# Substitutions in a minibinder against a Pandoraea tetratricopeptide repeat protein

The target is the tetratrico peptide repeat group 5 domain-containing protein from Pandoraea.

Target sequence: MRQDDIHPGAFARPGSRQAPSNSHFPAIDGPIDPHALAHAHALHAANDLEGAAQAFAAICRALPADATAYKAFGYVLCQLGDYRNAIAPLMVAVTREYGNPEPLYFAALCMQQIGDVRTAREMAVDALEMVRCSDRRSSLDLDLSLTRLLDAL

Starting binder sequence: MSEAQRKKLRRLERVLRVHEEFSGRAIKEFVVKGPGYTPKKEQELKEIFEEAAEILREMIKAV

Co-folded model of the target and the binder:
């Protein structure tokens, strides 16, 4: 099983299981194939990270309001080590779900990896403050992760 | 403006700055250099990122 320990649970949530299409770019006719998201997650689960990235990119283009797809796209790009390209999708996710520290935490990691330590620290401080000012129970691991990141910077 | 509002404004401005800096790179690296490139795919991604920037600007105004 190739489950990444930083994988957000949102990828596997049953409430978002509208099935995605394969990695081919969807037609311009509007609504995405209802199987497109499940297919992108299946590629990710099969460790086809490049295929998953292309599939999630197509979903982002078809569903520009869906923060879940942008988080998944950014997350997969991080797993590929493509940190510079992960930042913009993660910023879209921050925009769509303002107050969710997860995409901001991943963006801070990306900034660290590309050597922008100052921006990484600023983002991590912001994300940690969101965690500590929030009642989000699912963010216990994130407080630790952010604290470790800030200590390493 | 309150300290909480000032912090929110500072965060939003940072997010917008980073978003604008890196959106062009993602388009260039992932879409332009990627398999299956078309000018249409590039334009669609540009529109997605511009919409996000507009949302951020509206949030900044609302602070």

All structures and binding outcomes here are computed by a model, not measured.

## Mutant 1

Changing binder alanine 26 to serine and glutamate 44 to arginine gives a predicted loss. In the parent sequence, Ala26 on helix 1 grazes target Asn85 and Ala88, while Glu44 on helix 2 rests against target Phe25. The mutant cannot be placed reliably, so its contacts offer no explanation, and neither substitution is kept.

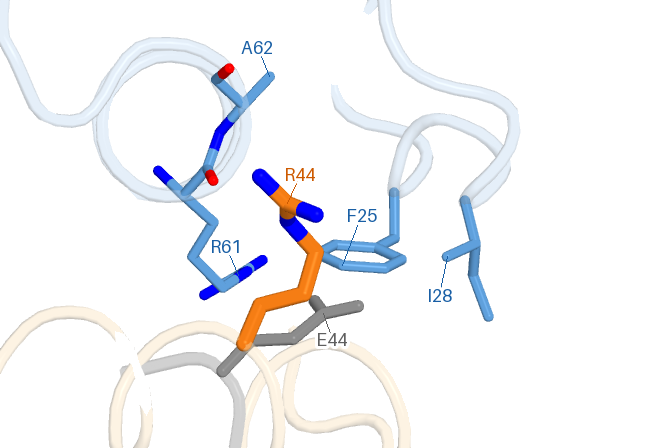
Glutamate 44 to arginine, overlaid on the parent pose, with the old side chain gray, the new one orange, and target Phe25, Ile28, Arg61 and Ala62 blue. Throughout, dashed lines are the polar contacts of just the one model drawn; the description keeps to bonds found in a majority of the models.

## Mutant 2

With arginine 11 to alanine, the design is expected to be a much stronger binder. On helix 1, Arg11 forms salt bridges with target Asp126 and Glu129 and touches Met130, whereas alanine meets only Asp126. Binder Val15 and Lys41 gain contacts with target Met91 and Arg61, respectively. A small side chain may let the helix settle better, outweighing the lost charge pairing. This mutant becomes the parent sequence.

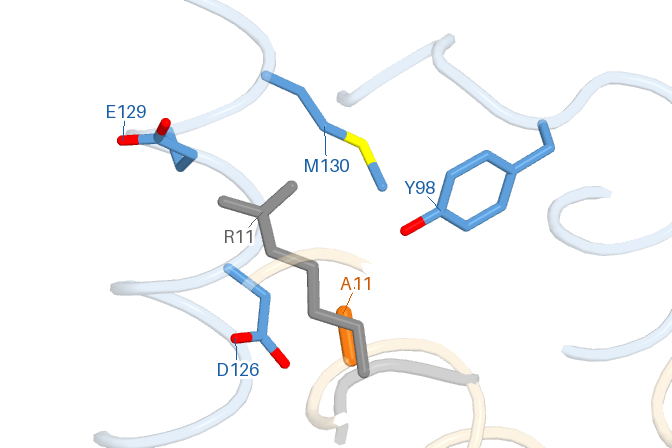
Arginine 11 to alanine, with target Tyr98, Asp126, Glu129 and Met130.

## Mutant 3

Glutamate 29 to leucine comes out behind in the prediction. This helix 1 position keeps its contact with target Asn85 and adds Phe73, but binder Lys7, Val15 and Phe22 lose their packing against target Glu129, Met91 and Arg84, respectively. The new hydrophobic contact apparently fails to offset these losses along the helix, and Glu29 stays.

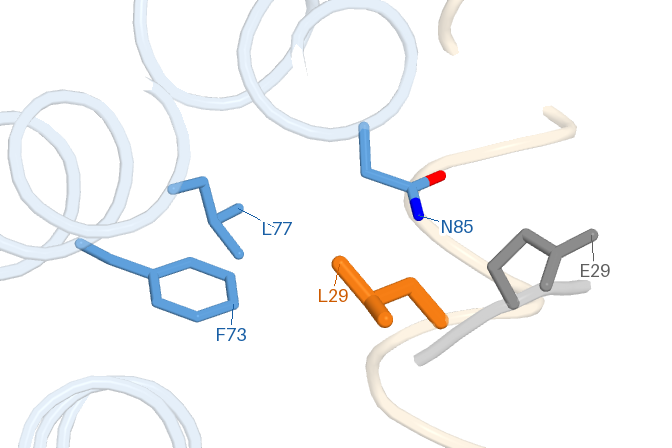
Glutamate 29 to leucine, with target Phe73, Leu77 and Asn85.

## Mutant 4

Leucine 45 to alanine yields a predicted gain. Leu45, on helix 2, has no persistent target partner, and alanine only brushes target Leu63. Elsewhere, binder Phe30 gains a backbone hydrogen bond to target Arg61, while binder Lys7, Lys8 and Phe22 lose some packing. The benefit is probably indirect, perhaps from a small adjustment of the helices. Ala45 joins Ala11 in the parent sequence.

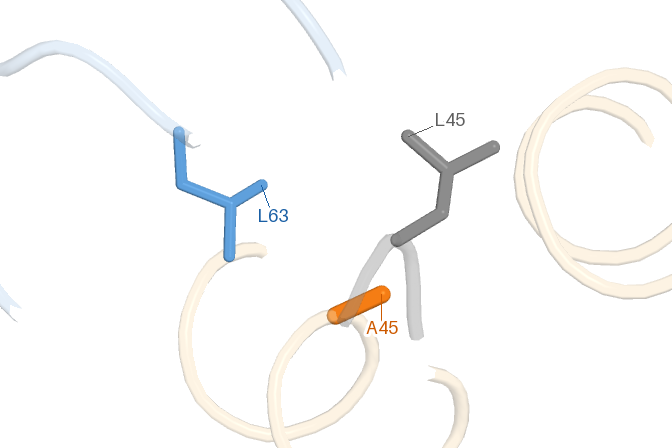
Leucine 45 to alanine, beside target Leu63.

## Mutant 5

Alanine 11 to arginine, together with phenylalanine 22 to histidine, makes predicted affinity far lower. Arg11 recovers its salt bridges to target Asp126 and Glu129. Further along helix 1, Phe22 lies against target Ile87, Met111 and Ile114, of which histidine retains only Ile87. A smaller, polar ring plausibly suits this hydrophobic patch poorly, although mutant 2 implicates arginine too. Neither substitution is kept.

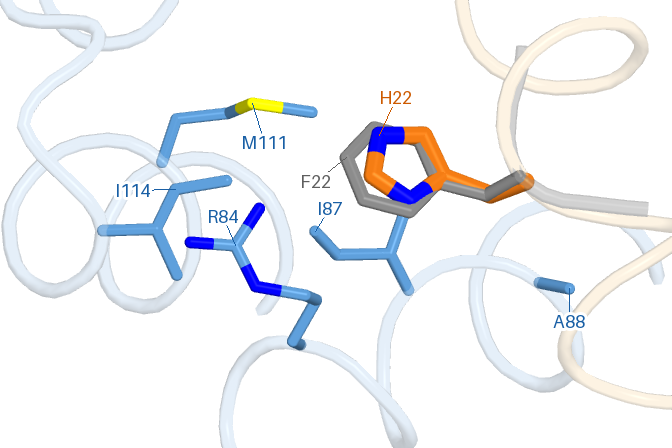
Phenylalanine 22 to histidine, with target Ile87, Met111 and Ile114.

## Mutant 6

Combining isoleucine 48 to tyrosine with methionine 59 to valine, both on helix 2, brings a large predicted loss. Position 48 trades target Phe25 and Leu63 for Ala19, Ala88 and a hydrogen bond to the Asn85 backbone. Position 59 moves from target Tyr98 to Thr95. The binder shifts, separating its Phe30 from target Arg61 and Phe73 and its Glu29 from target Asn85. Either the bulky tyrosine or the shorter valine could be responsible, and the parent sequence stands.

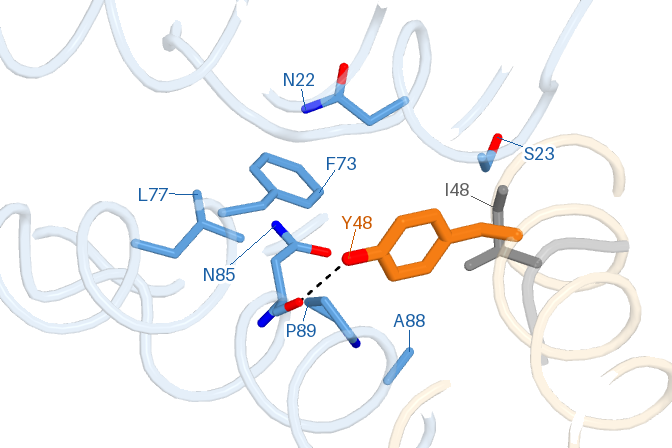
Isoleucine 48 to tyrosine, with the parent overlaid on the new pose near target Phe73, Asn85 and Ala88.

## Mutant 7

Glutamate 51 to aspartate leaves predicted affinity essentially unchanged. The shorter acid has no stable target contact, whereas Glu51 reaches from helix 2 to target Phe25. That contact seems to contribute little, and the substitution is not carried forward.

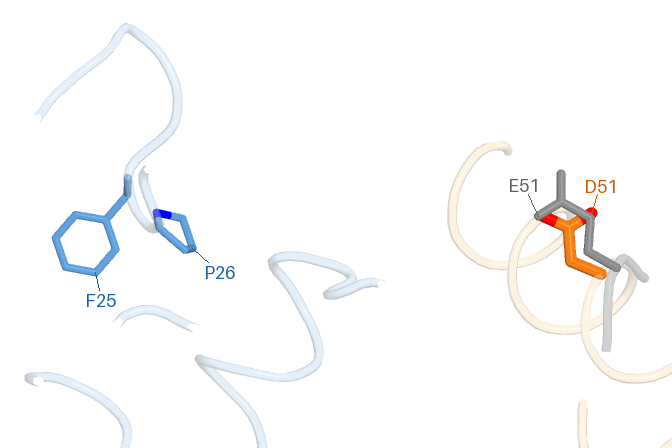
Glutamate 51 to aspartate, with target Phe25 and Pro26.

## Mutant 8

The pairing of arginine 14 to methionine and leucine 56 to proline comes out about level in the prediction. On helix 1, Met14 touches target Glu122 and Met123 but lacks arginine's salt bridges to Glu122 and Asp126. The pose shifts and binder Arg17 pairs with target Glu122, which may compensate. Pro56 preserves leucine's contact with target Thr95, although proline generally strains a helix. The parent sequence is retained.

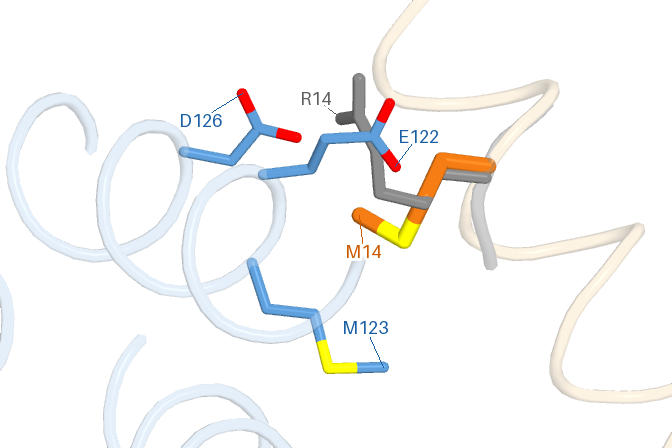
Arginine 14 to methionine, with target Glu122, Met123 and Asp126.

## Mutant 9

Predicted affinity is about the same after changing phenylalanine 30 to tyrosine on helix 1. Both rings lie against target Phe73, Leu77 and Asn85. Tyrosine hydrogen bonds to target Asp82, whereas Phe30 has a backbone hydrogen bond to target Arg61. The shared aromatic packing is probably what matters, and Phe30 remains.

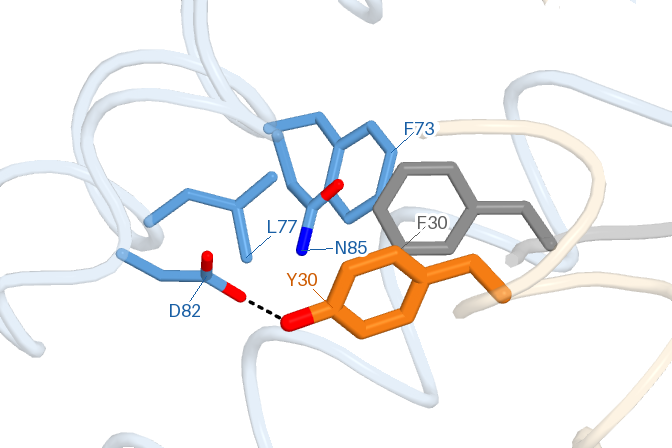
Phenylalanine 30 to tyrosine, with target Phe73, Leu77, Asp82 and Asn85.

## Mutant 10

A mutant carrying alanine 11 to leucine and alanine 26 to leucine is expected to be a weaker binder. Leu11 reaches beyond target Asp126 to Tyr98 and Leu104, and Leu26 beyond target Ala88 to Phe73, Asn85 and Pro89. Binder Phe30, however, loses its backbone hydrogen bond to target Arg61. Added bulk at either site may disturb the seating of helix 1, and both alanines stay.

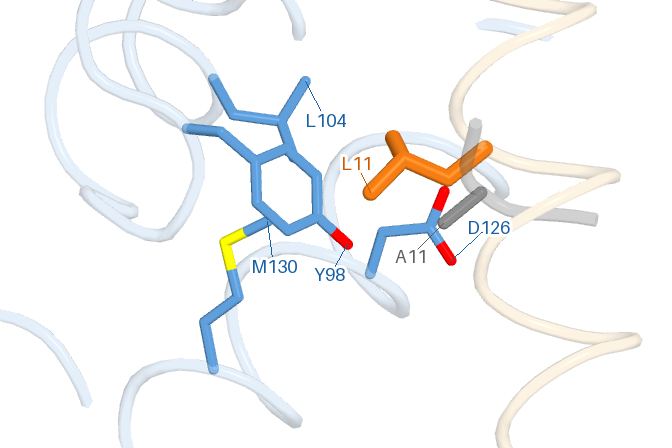
Alanine 11 to leucine, with target Tyr98, Leu104, Asp126 and Met130.

## Mutant 11

Arginine 17 to methionine with phenylalanine 22 to arginine falls far behind in the prediction. No dependable pose emerges, so only the old contacts can be read. Arg17 merely skims target Thr119 and Glu122, while Phe22 occupies the target's Ile87, Met111 and Ile114 patch. Placing a charge on that nonpolar surface is the likelier cause, though it is not tested alone. Both substitutions are dropped.

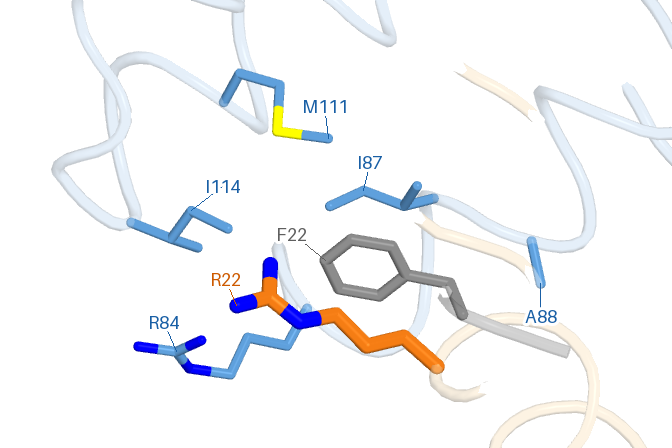
Phenylalanine 22 to arginine, overlaid on the parent pose, with target Arg84, Ile87, Met111 and Ile114.

## Mutant 12

On its own, alanine 11 to arginine lowers predicted affinity. Where alanine touches only target Asp126, arginine forms salt bridges to Asp126 and Glu129, hydrogen bonds to Tyr98 and contacts Met130. Accommodating a long, charged side chain may cost more than these interactions return, and Ala11 stays. The steeper loss in mutant 5 suggests that binder His22 carries its own penalty.

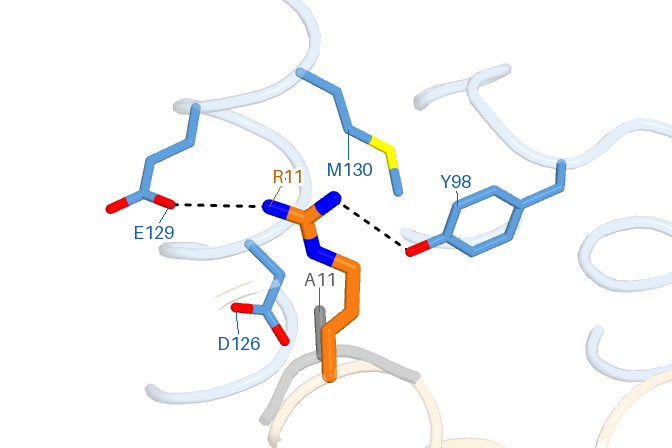
Alanine 11 to arginine, with target Tyr98, Asp126, Glu129 and Met130.

## Mutant 13

Alanine 11 to tryptophan produces a large predicted loss. Tryptophan hydrogen bonds to target Asp126 and adds contacts with Tyr98, Leu104 and Met130, but the binder moves. Its Leu12, Val15 and Phe30 part from target Tyr98, Val94 and Asn85, respectively. Together with the arginine and leucine variants, this suggests limited room at position 11, which remains alanine.

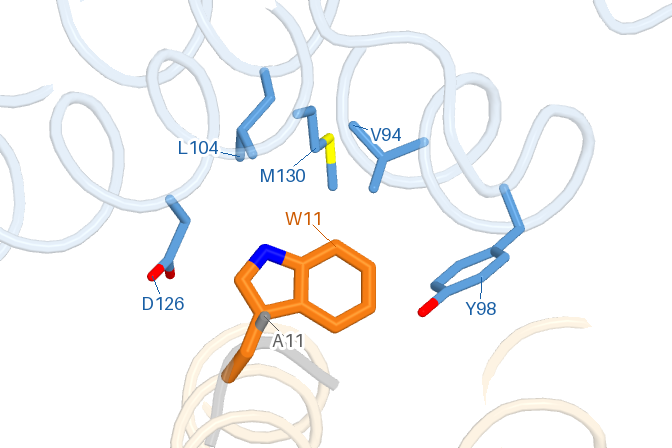
Alanine 11 to tryptophan, with target Val94, Tyr98, Leu104, Asp126 and Met130.

## Mutant 14

Changing arginine 17 to phenylalanine makes no appreciable difference to predicted affinity. The pose shifts, and arginine's faint contacts with target Thr119 and Glu122 give way to a ring with no consistent partner. This helix 1 position appears peripheral, and the parent sequence is unchanged.

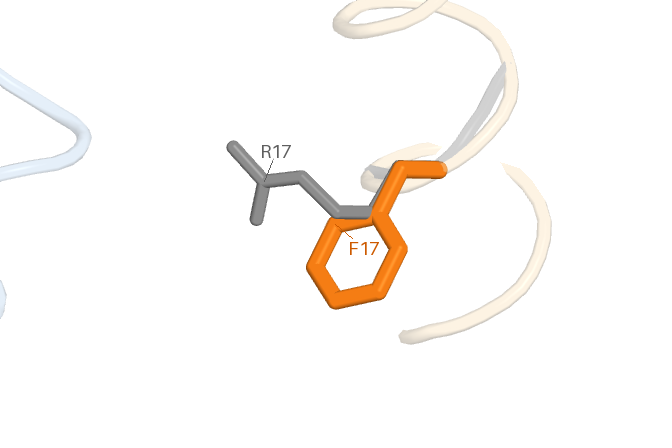
Arginine 17 to phenylalanine, with the parent overlaid on the new pose and no target residue near enough to draw.

## Mutant 15

With phenylalanine 49 to tryptophan and alanine 52 to glycine, the design is expected to be a much weaker binder. On helix 2, either ring at position 49 meets target Ala88 and Val92, and position 52 stays in only light contact with the target. Binder Ile48 gains a backbone hydrogen bond to target Arg96, but binder Val18 and Ile55 lose target Met123 and Thr95, respectively. The larger ring may crowd the interface, or glycine may loosen the helix. Neither is kept.

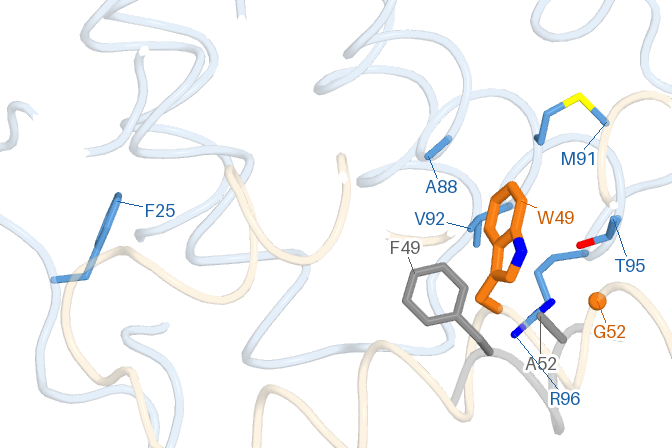
Phenylalanine 49 to tryptophan and alanine 52 to glycine, with target Ala88, Val92, Thr95 and Arg96.

## Mutant 16

Isoleucine 48 to glutamine plus alanine 52 to valine comes out ahead in the prediction. Ile48 rests against target Phe25 and Leu63. Glutamine keeps the latter contact and hydrogen bonds to target Tyr70 and the backbone of Leu63 and Pro64. Val52 fits against target Val92 and Thr95, where alanine only skims Phe25 and Thr95. Polar pairing and fuller packing may each help, but their contributions are not separated. Both substitutions enter the parent sequence.

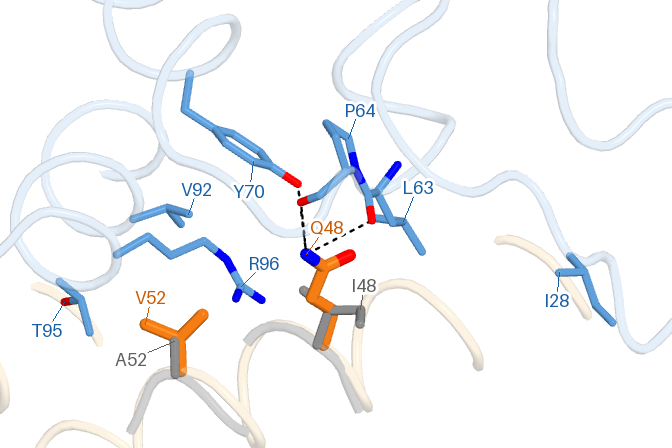
Isoleucine 48 to glutamine and alanine 52 to valine, with target Leu63, Pro64, Tyr70, Val92 and Thr95.

## Mutant 17

For arginine 14 to histidine, predicted affinity is far lower. The mutant has no reliable pose, but histidine, shorter and mostly neutral, is unlikely to reproduce the salt bridges to target Glu122 and Asp126. Charge cannot be the whole explanation, since methionine is tolerated in mutant 8, perhaps through its flexibility and help from binder Arg17. Arg14 is retained.

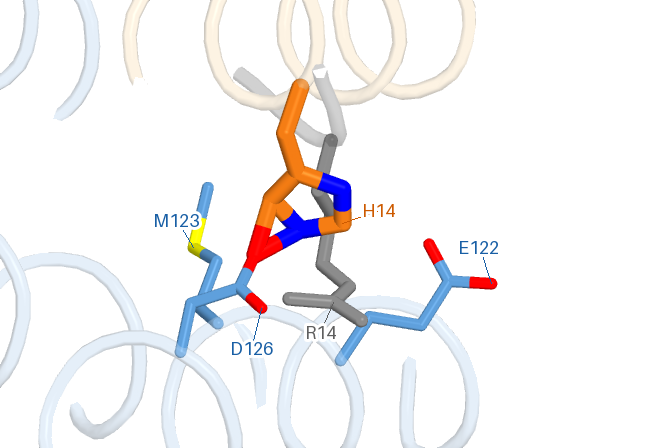
Arginine 14 to histidine, with target Glu122, Met123 and Asp126.

## Final design and target preferences

The best design is mutant 16, which comes out far ahead of the start in the prediction and has a confidently modelled interface. It carries arginine 11 to alanine, leucine 45 to alanine, isoleucine 48 to glutamine and alanine 52 to valine.

Final binder sequence: MSEAQRKKLRALERVLRVHEEFSGRAIKEFVVKGPGYTPKKEQEAKEQFEEVAEILREMIKAV

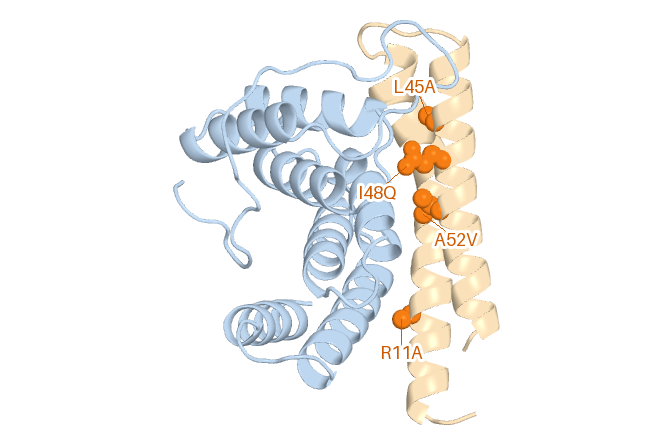
The final complex, with the target pale blue, the binder pale orange and side chains that differ from the start as orange spheres.

On binder helix 1, the predictions favor phenylalanine at 22 against target Ile87, Met111 and Ile114, and phenylalanine or tyrosine at 30 against target Phe73 and Leu77. Binder Leu12, Val15 and Val18 extend this hydrophobic face. The target's acidic Glu122 and Asp126 are well served by arginine at binder position 14, with a small alanine at 11.

On helix 2, they favor alanine at 45 and the combination of a hydrogen-bonding glutamine at 48 with valine at 52. Binder Phe49, Ile55, Leu56 and Met59 supply nonpolar cover for target Val92, Thr95 and Tyr98.

The predictions disfavor bulk at binder position 11, even when it adds contacts, along with histidine at 14 and leucine at 29. Paired substitutions also argue against polar or charged residues at 22 and, less certainly, against larger side chains at 26 and 49, tyrosine at 48 and glycine at 52.